The target is a bacterial DUF488 domain-containing protein: MSKIKIAIQRAYDAPAEEEESFRVLVDRLWPRGLKKENLELDFWAKDISPSAEVRKKYHSHPDDFAAFKKSYLKELESNPNLDFLTKELGKHKRIILLYASKDKEHNNAVVLKEFLEKKMG

The starting nanobody, numbered sequentially along its chain, is: QVQLVESGGGLVQAGGSLRLACIASGRTSILKISAWFRQAPGKEREFVAAIILRSGDAYYGESVKGRFTISRDNAKNTVYLQMNRLKPEDTAVYFCAAEYVTTFRPGDPGEYDFWGQGTQVTVSS

Computed backbone of the complex, before any changes:
């Protein structure tokens, strides 16, 4: 049984050309200033991204990533698109989750990666 | 700019088969998904099938699952819809659609910016 490898990468960074991967944008809004034709993307998973409410609350309290993570995980656990997402991701050996945030350590892609590794691992 | 042209429509008897083609031109190398929708008179546009062009992954509407097959030939910028065991209920104008990005909702016509003009398929009883 092959273990799916999940990585994250900022959408504005150049893609690695070394291995074939399934590239998924996990932000609800399209990255500012990035044209659709310029982003190497297989899937835009906007419906599993944090809600506007969760994003707004984190923006108001940016030092509290733990609260953001807890809120987003709660949304993921009840997200009706989760089964579809895991089925589609399971068809591929390598997944790259793309995100726009400048904070490479505290963002929705980090949370989602941990969640998916647990659910699909 | 992308232009889509459908072909292969026509009249066919119930139980018969028909193959539609959708030929894309213009900036086609960046297209990520293509789809077929259909619309019968007085009805809303119905999702038929979609294909992710890079991977070949396909999705089908419930009413056509098992009877229709979507496929692509990326070298020819063409997407096909093979329609088998056709029924009078399949009578509709069939539209090709395409987009630069794929979402979880390939069956939502609002996810597609590029559309063909449509080709008529008529299935006689």
């Amino acid at each position: 049984m092959s273990k799916i490898k999940i990585a994250i990468q900022r959408a504005y960074d150049a893609p690695a050309e070394e291995e074939e991967s399934f590239r998924v944008l996990v932000d609800r809004l399209w990255p500012r200033g990035l044209k659709k034709e310029n982003l190497e993307l297989d899937f835009w998973a906007k419906d599993i991204s944090p809600s506007a409410e969760v994003r707004k609350k984190y923006h108001s309290h940016p030092d509290d990533f733990a609260a953001f993570k807890k809120s987003y995980l709660k949304e993921l656990e009840s997200n009706p698109n989760l089964d579809f997402l895991t089925k589609e991701l399971g068809k591929h050996k390598r997944i790259i989750l793309l995100y726009a945030s400048k904070d490479k350590e505290h963002n929705n892609a980090v949370v989602l990666k941990e969640f998916l590794e647990k659910k699909m691992g | 700019q992308v232009q889509l042209v459908e072909s292969g429509g026509g009249l066919v008897q119930a139980g018969g088969s028909l193959r539609l083609a959708c030929i894309a031109s213009g900036r086609t190398s960046i297209l990520k998904i293509s789809a077929w929708f259909r619309q019968a008179p007085g009805k809303e546009r119905e999702f038929v099938a979609a294909i992710i062009l890079r991977s070949g992954d396909a999705y089908y509407g419930e009413s056509v699952k098992g009877r229709f097959t979507i496929s692509r030939d990326n070298a020819k910028n063409t997407v096909y819809l093979q329609m088998n065991r056709l029924k009078p209920e399949d009578t509709a104008v069939y539209f090709c659609a395409a987009e630069y990005v794929t979402t979880f909702r390939p069956g939502d016509p609002g996810e597609y910016d590029f559309w063909g003009q449509g080709t008529q398929v008529t299935v006689s009883s």

Every structure and outcome here is a computational prediction, not a laboratory measurement.

## Mutant 1

Changing Asp57 to Lys in the binder's CDR2 produces looser predicted binding than the starting sequence, which remains the working design. Asp57 lies near the target's Glu88, so reversing its charge might seem favorable. The mutant cannot be placed reliably on the target, however, and the contacts leave the loss unexplained.

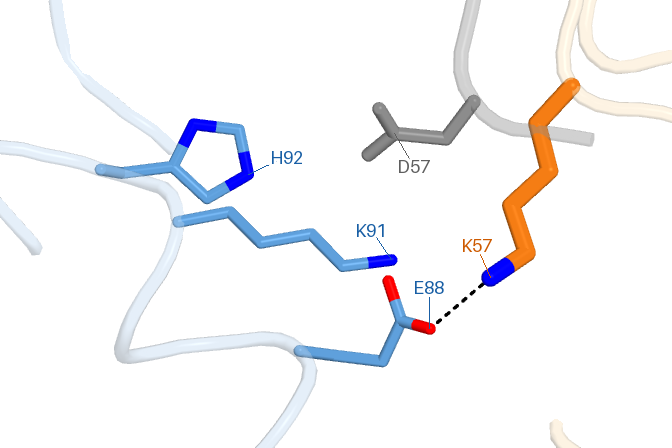
Asp57 to Lys near target Glu88, Lys91 and His92, with the old side chain gray, the new one orange and target residues blue. Each close-up shows one of several predicted models, with close polar atoms joined by dashes; the text follows the consensus of the predictions, so the two can differ.

## Mutant 2

According to the model, Tyr59 to Phe in CDR2 likely has little effect on binding. The ring still rests against target Phe84 but loses its packing and hydrogen bond with Glu88, while several contacts elsewhere rearrange. The hydroxyl appears dispensable, though the substitution is not kept.

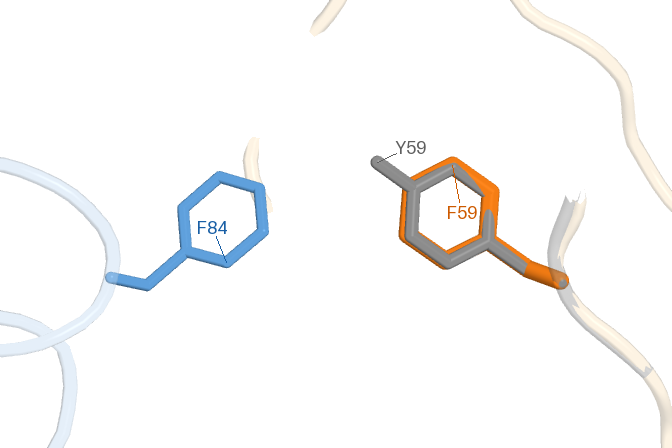
Tyr59 to Phe beside target Phe84, with the old binder superimposed on the new pose.

## Mutant 3

With Arg27 to Val in CDR1, predicted binding stays about level, and arginine is retained. Valine gives up a salt bridge to target Glu37 and finds no lasting partner, which suggests that this bridge contributes little.

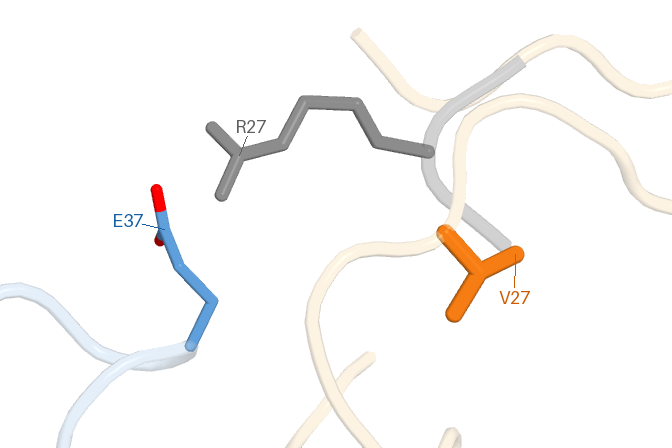
Arg27 to Val, shown with target Glu37.

## Mutant 4

After Thr103 to Lys in CDR3, the binder is expected to lose affinity, so threonine stays. It only grazes target Phe43, Trp44 and Lys46, yet the mutant has no dependable bound arrangement. A long cationic side chain may crowd this spot or repel Lys46.

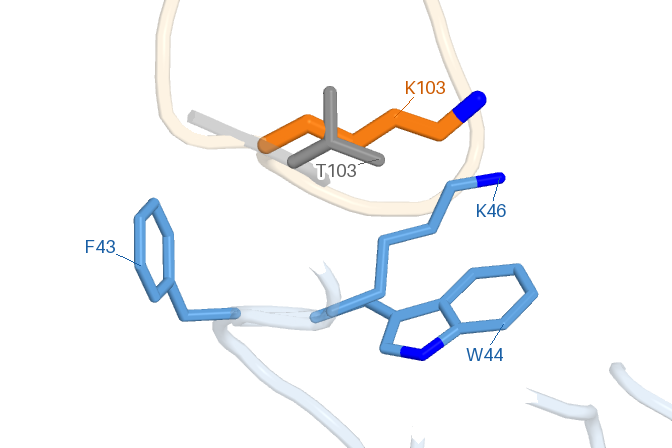
Thr103 to Lys near target Phe43, Trp44 and Lys46.

## Mutant 5

The Tyr59 to Val mutant is predicted to bind less strongly and is set aside. Tyrosine lies against target Phe84 and hydrogen-bonds to Glu88. With the short, branched valine, the binder's placement becomes uncertain, so the loss cannot be traced to a particular contact.

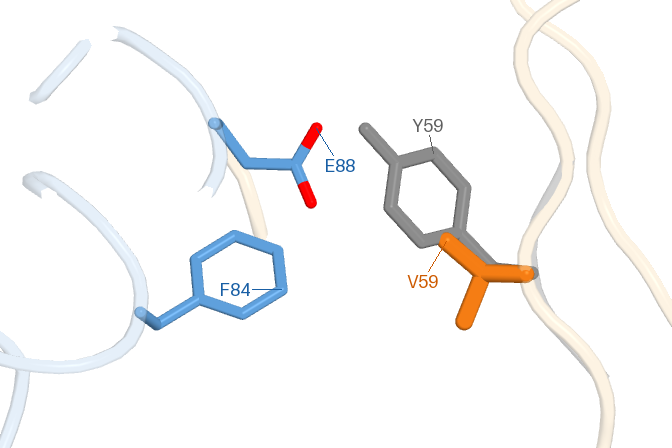
Tyr59 to Val near target Phe84 and Glu88, with the mutant superimposed on the earlier design's pose.

## Mutant 6

Compared with the working design, Ile30 to Ser in CDR1 gives roughly equivalent predicted binding and is not adopted. Isoleucine leans on target Glu37, which the smaller serine scarcely reaches. Salt bridges appear at target Lys36 and Lys91 while some contacts with Ser21, Asp42 and Trp44 disappear, and these shifts may cancel.

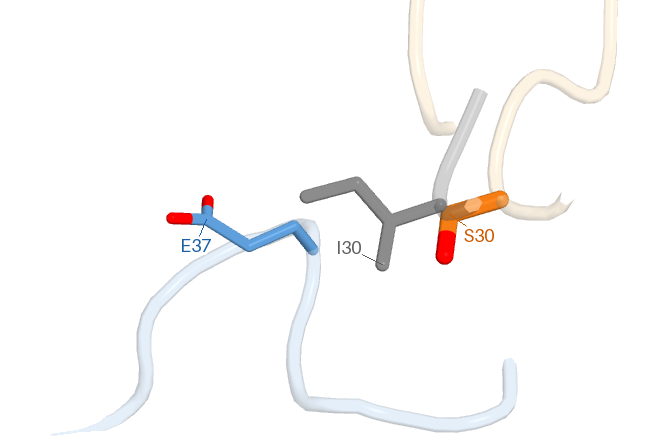
Ile30 to Ser beside target Glu37.

## Mutant 7

The model suggests that Glu99 to Ile in CDR3 likely diminishes binding, and glutamate is kept. Glu99 makes only marginal contact with target Lys36, but the mutant yields no trustworthy complex. Attraction between the opposite charges may matter more than that light contact implies.

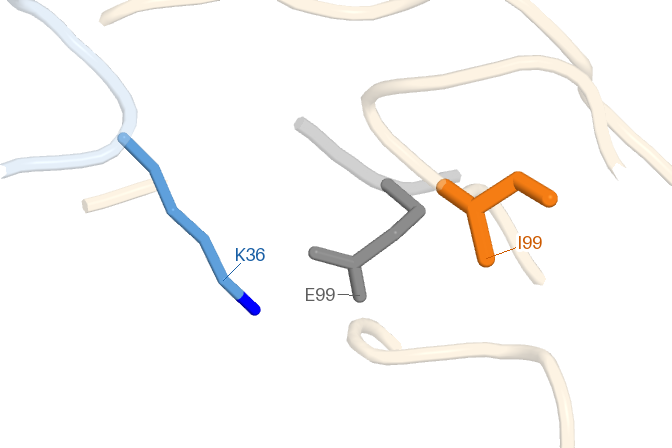
Glu99 to Ile, shown with target Lys36.

## Mutant 8

With Thr102 to Ile in CDR3, predicted binding goes up, and this mutant becomes the working design. Both residues sit against target Phe43 and hydrogen-bond to the backbone of Asp42 and Trp44, but isoleucine makes both bonds through its own main chain. Its branched, nonpolar side chain plausibly suits both this strand-like pairing and the aromatic neighbor.

Other shifts may contribute. Binder Asp57 and Glu99 gain salt bridges to target Lys91 and Lys36, respectively, and binder Arg27 settles against Glu37, while binder Arg54 loses its hydrogen bond to Ser21 and its packing with Asp42.

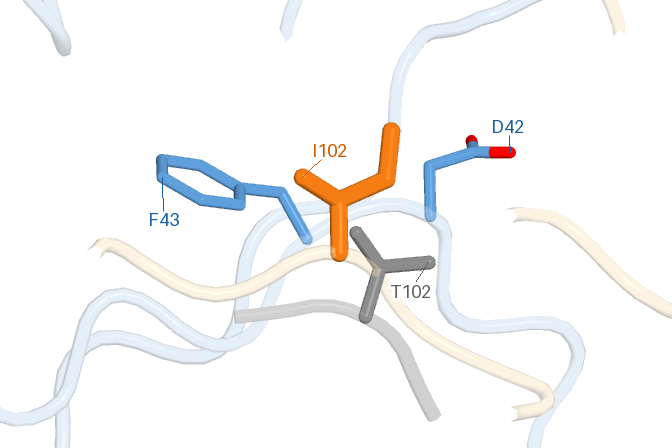
Thr102 to Ile beside target Asp42 and Phe43.

## Mutant 9

After Arg105 to Ile in CDR3, computed affinity falls below that of the working design, which keeps arginine. A salt bridge to target Asp47 gives way to a glancing contact. A nonpolar side chain probably complements this acidic site poorly.

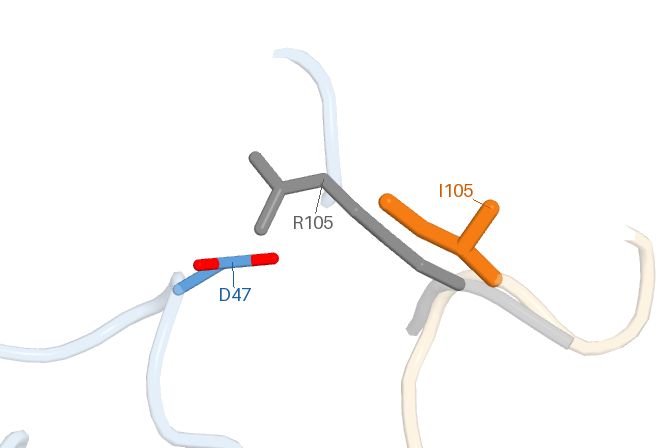
Arg105 to Ile near target Asp47.

## Mutant 10

The Arg27 to Tyr mutant is expected to bind about as strongly and is not carried forward. Arginine rests against target Glu37, whereas tyrosine holds no persistent contact, again suggesting a peripheral position.

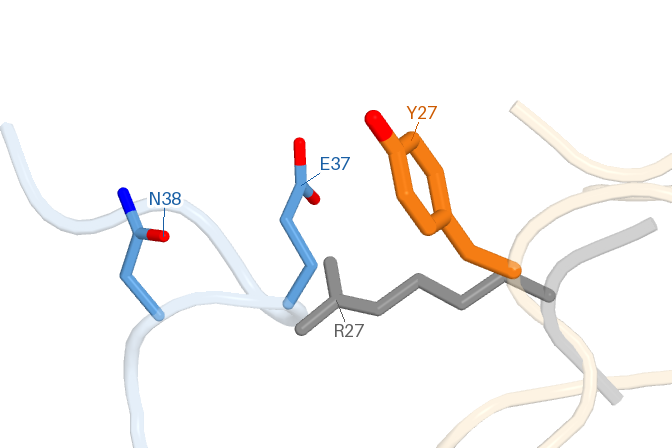
Arg27 to Tyr, shown with target Glu37 and Asn38.

## Mutant 11

Ile30 to Tyr produces modelled binding comparable to that of the working design, which is unchanged. Both side chains lie against target Glu37, so the larger ring seems to be accommodated without adding anything useful.

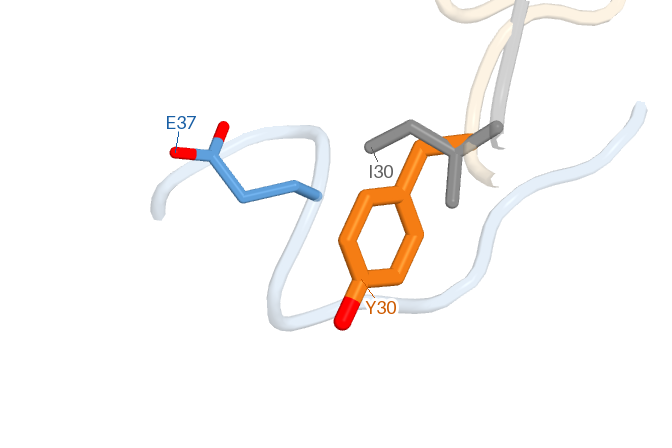
Ile30 to Tyr beside target Glu37.

## Mutant 12

In the model, Ser55 to Asp in CDR2 likely enhances binding, and it joins Ile102 in the working design. Serine merely brushes target Lys91, whereas aspartate forms a salt bridge with this helix residue. The attraction apparently outweighs any repulsion from the target's nearby Glu88.

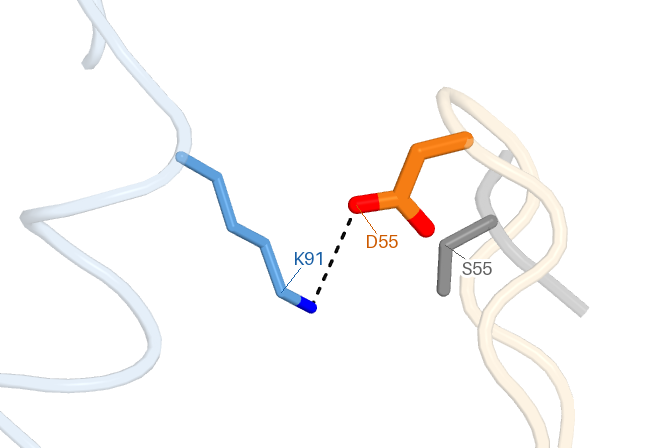
Ser55 to Asp beside target Lys91.

## Mutant 13

With Tyr59 to Asp, predicted binding stays about where it was, and tyrosine remains. Aspartate loses both the packing against target Phe84 and the hydrogen bond to Glu88, with no stable replacement. The contacts do not explain why this is tolerated when valine is not, although the binder now carries Ile102 and Asp55, which may reduce its reliance on position 59.

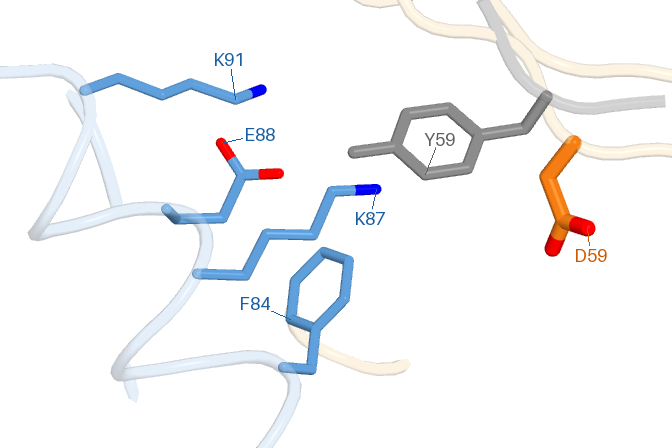
Tyr59 to Asp, shown with target Phe84, Lys87, Glu88 and Lys91.

## Mutant 14

After Arg27 to Asn, expected affinity is on a par with the working design, which stands. Like valine and tyrosine, asparagine fails to maintain contact with target Glu37, at no evident cost.

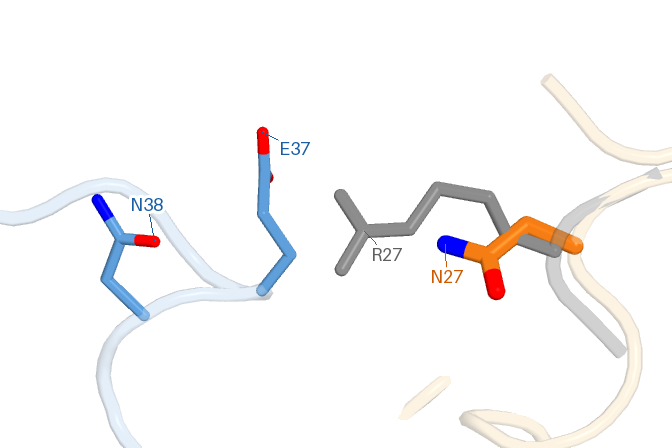
Arg27 to Asn, shown with target Glu37 and Asn38.

## Mutant 15

The Pro106 to Phe mutant, altered in CDR3, is predicted to bind more strongly and becomes the working design. Proline hardly reaches target Phe84, whereas phenylalanine packs against it. The new ring probably extends the hydrophobic contact that binder Phe104 already makes with this helix.

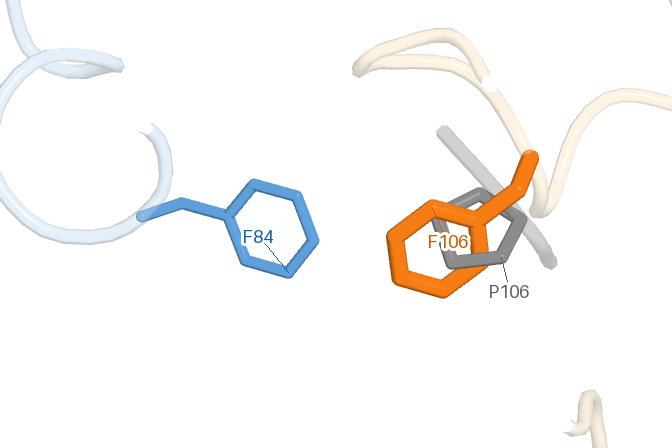
Pro106 to Phe beside target Phe84.

## Mutant 16

Arg105 to Lys gives much the same computed binding as the working design and is not adopted. The salt bridge to target Asp47 fades to a slight contact, and binder Glu111 loses its bridge to target Lys46. Since isoleucine also loses the Asp47 bridge but fares worse, positive charge or polarity may matter more here than exact pairing.

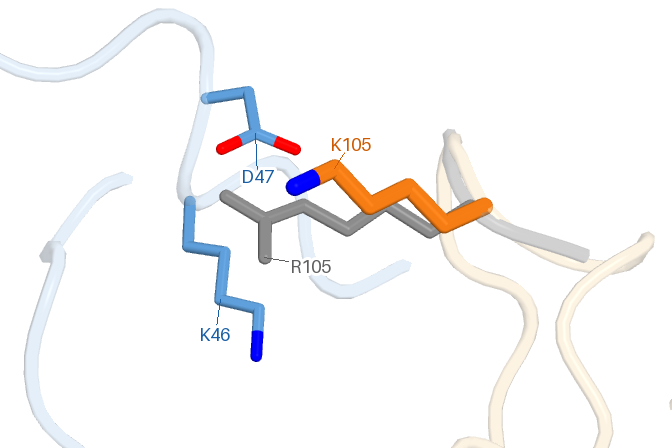
Arg105 to Lys near target Lys46 and Asp47.

## Mutant 17

By the model's account, Phe104 to Leu in CDR3 likely weakens binding, so phenylalanine stays. The ring nestles among target Phe43, Ala45, Asp47, Ile48, Asn81, Phe84 and Leu85. Leucine no longer engages Ala45, Ile48 or Leu85, suggesting that it underfills this largely hydrophobic pocket.

Elsewhere, binder Arg105 gains packing with target Lys46 and Asp47, but binder Arg54 loses its salt bridge to Asp42, and binder Tyr100 its contact with Lys36.

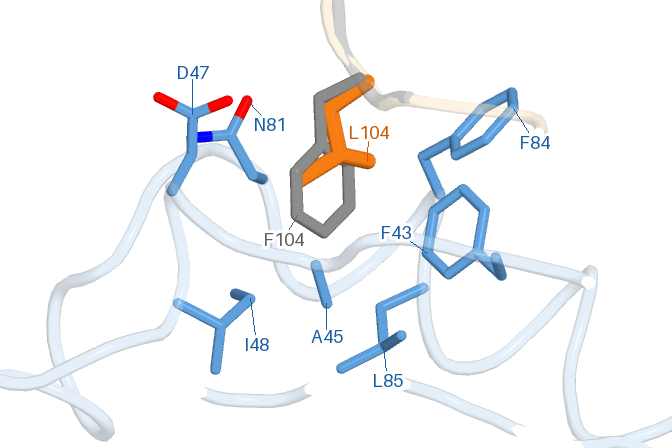
Phe104 to Leu among target Phe43, Ala45, Asp47, Ile48, Asn81, Phe84 and Leu85.

## The resulting design

The best design combines Thr102 to Ile, Ser55 to Asp and Pro106 to Phe. Its interface is modelled with confidence, and its predicted binding is far better than that of the starting nanobody.

Its sequence is: QVQLVESGGGLVQAGGSLRLACIASGRTSILKISAWFRQAPGKEREFVAAIILRDGDAYYGESVKGRFTISRDNAKNTVYLQMNRLKPEDTAVYFCAAEYVITFRFGDPGEYDFWGQGTQVTVSS

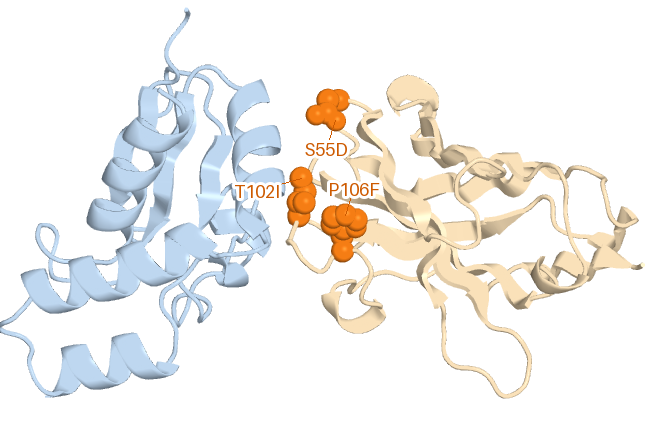
The final complex, with the target pale blue, the binder pale orange and side chains that differ from the start as orange spheres.

The predictions favor an interface centered on the binder's CDR3. Position 104 needs a large hydrophobic side chain, with phenylalanine preferred to leucine, and a second ring at 106 adds contact with target Phe84. Isoleucine at 102 covers target Phe43 while its backbone pairs with Asp42 and Trp44.

Around this core, the predictions favor complementary charges: acids at binder positions 55 and 57 facing target Lys91, glutamate at 99 facing Lys36, and arginine or lysine at 105 near Asp47. Binder positions 27 and 30 tolerate every replacement tried, without benefit, while tolerance at 59 may depend on the rest of the design. The substitutions to avoid, on these predictions, are lysine at 57 or 103, isoleucine at 99 or 105, leucine at 104 and, at least in the starting sequence, valine at 59.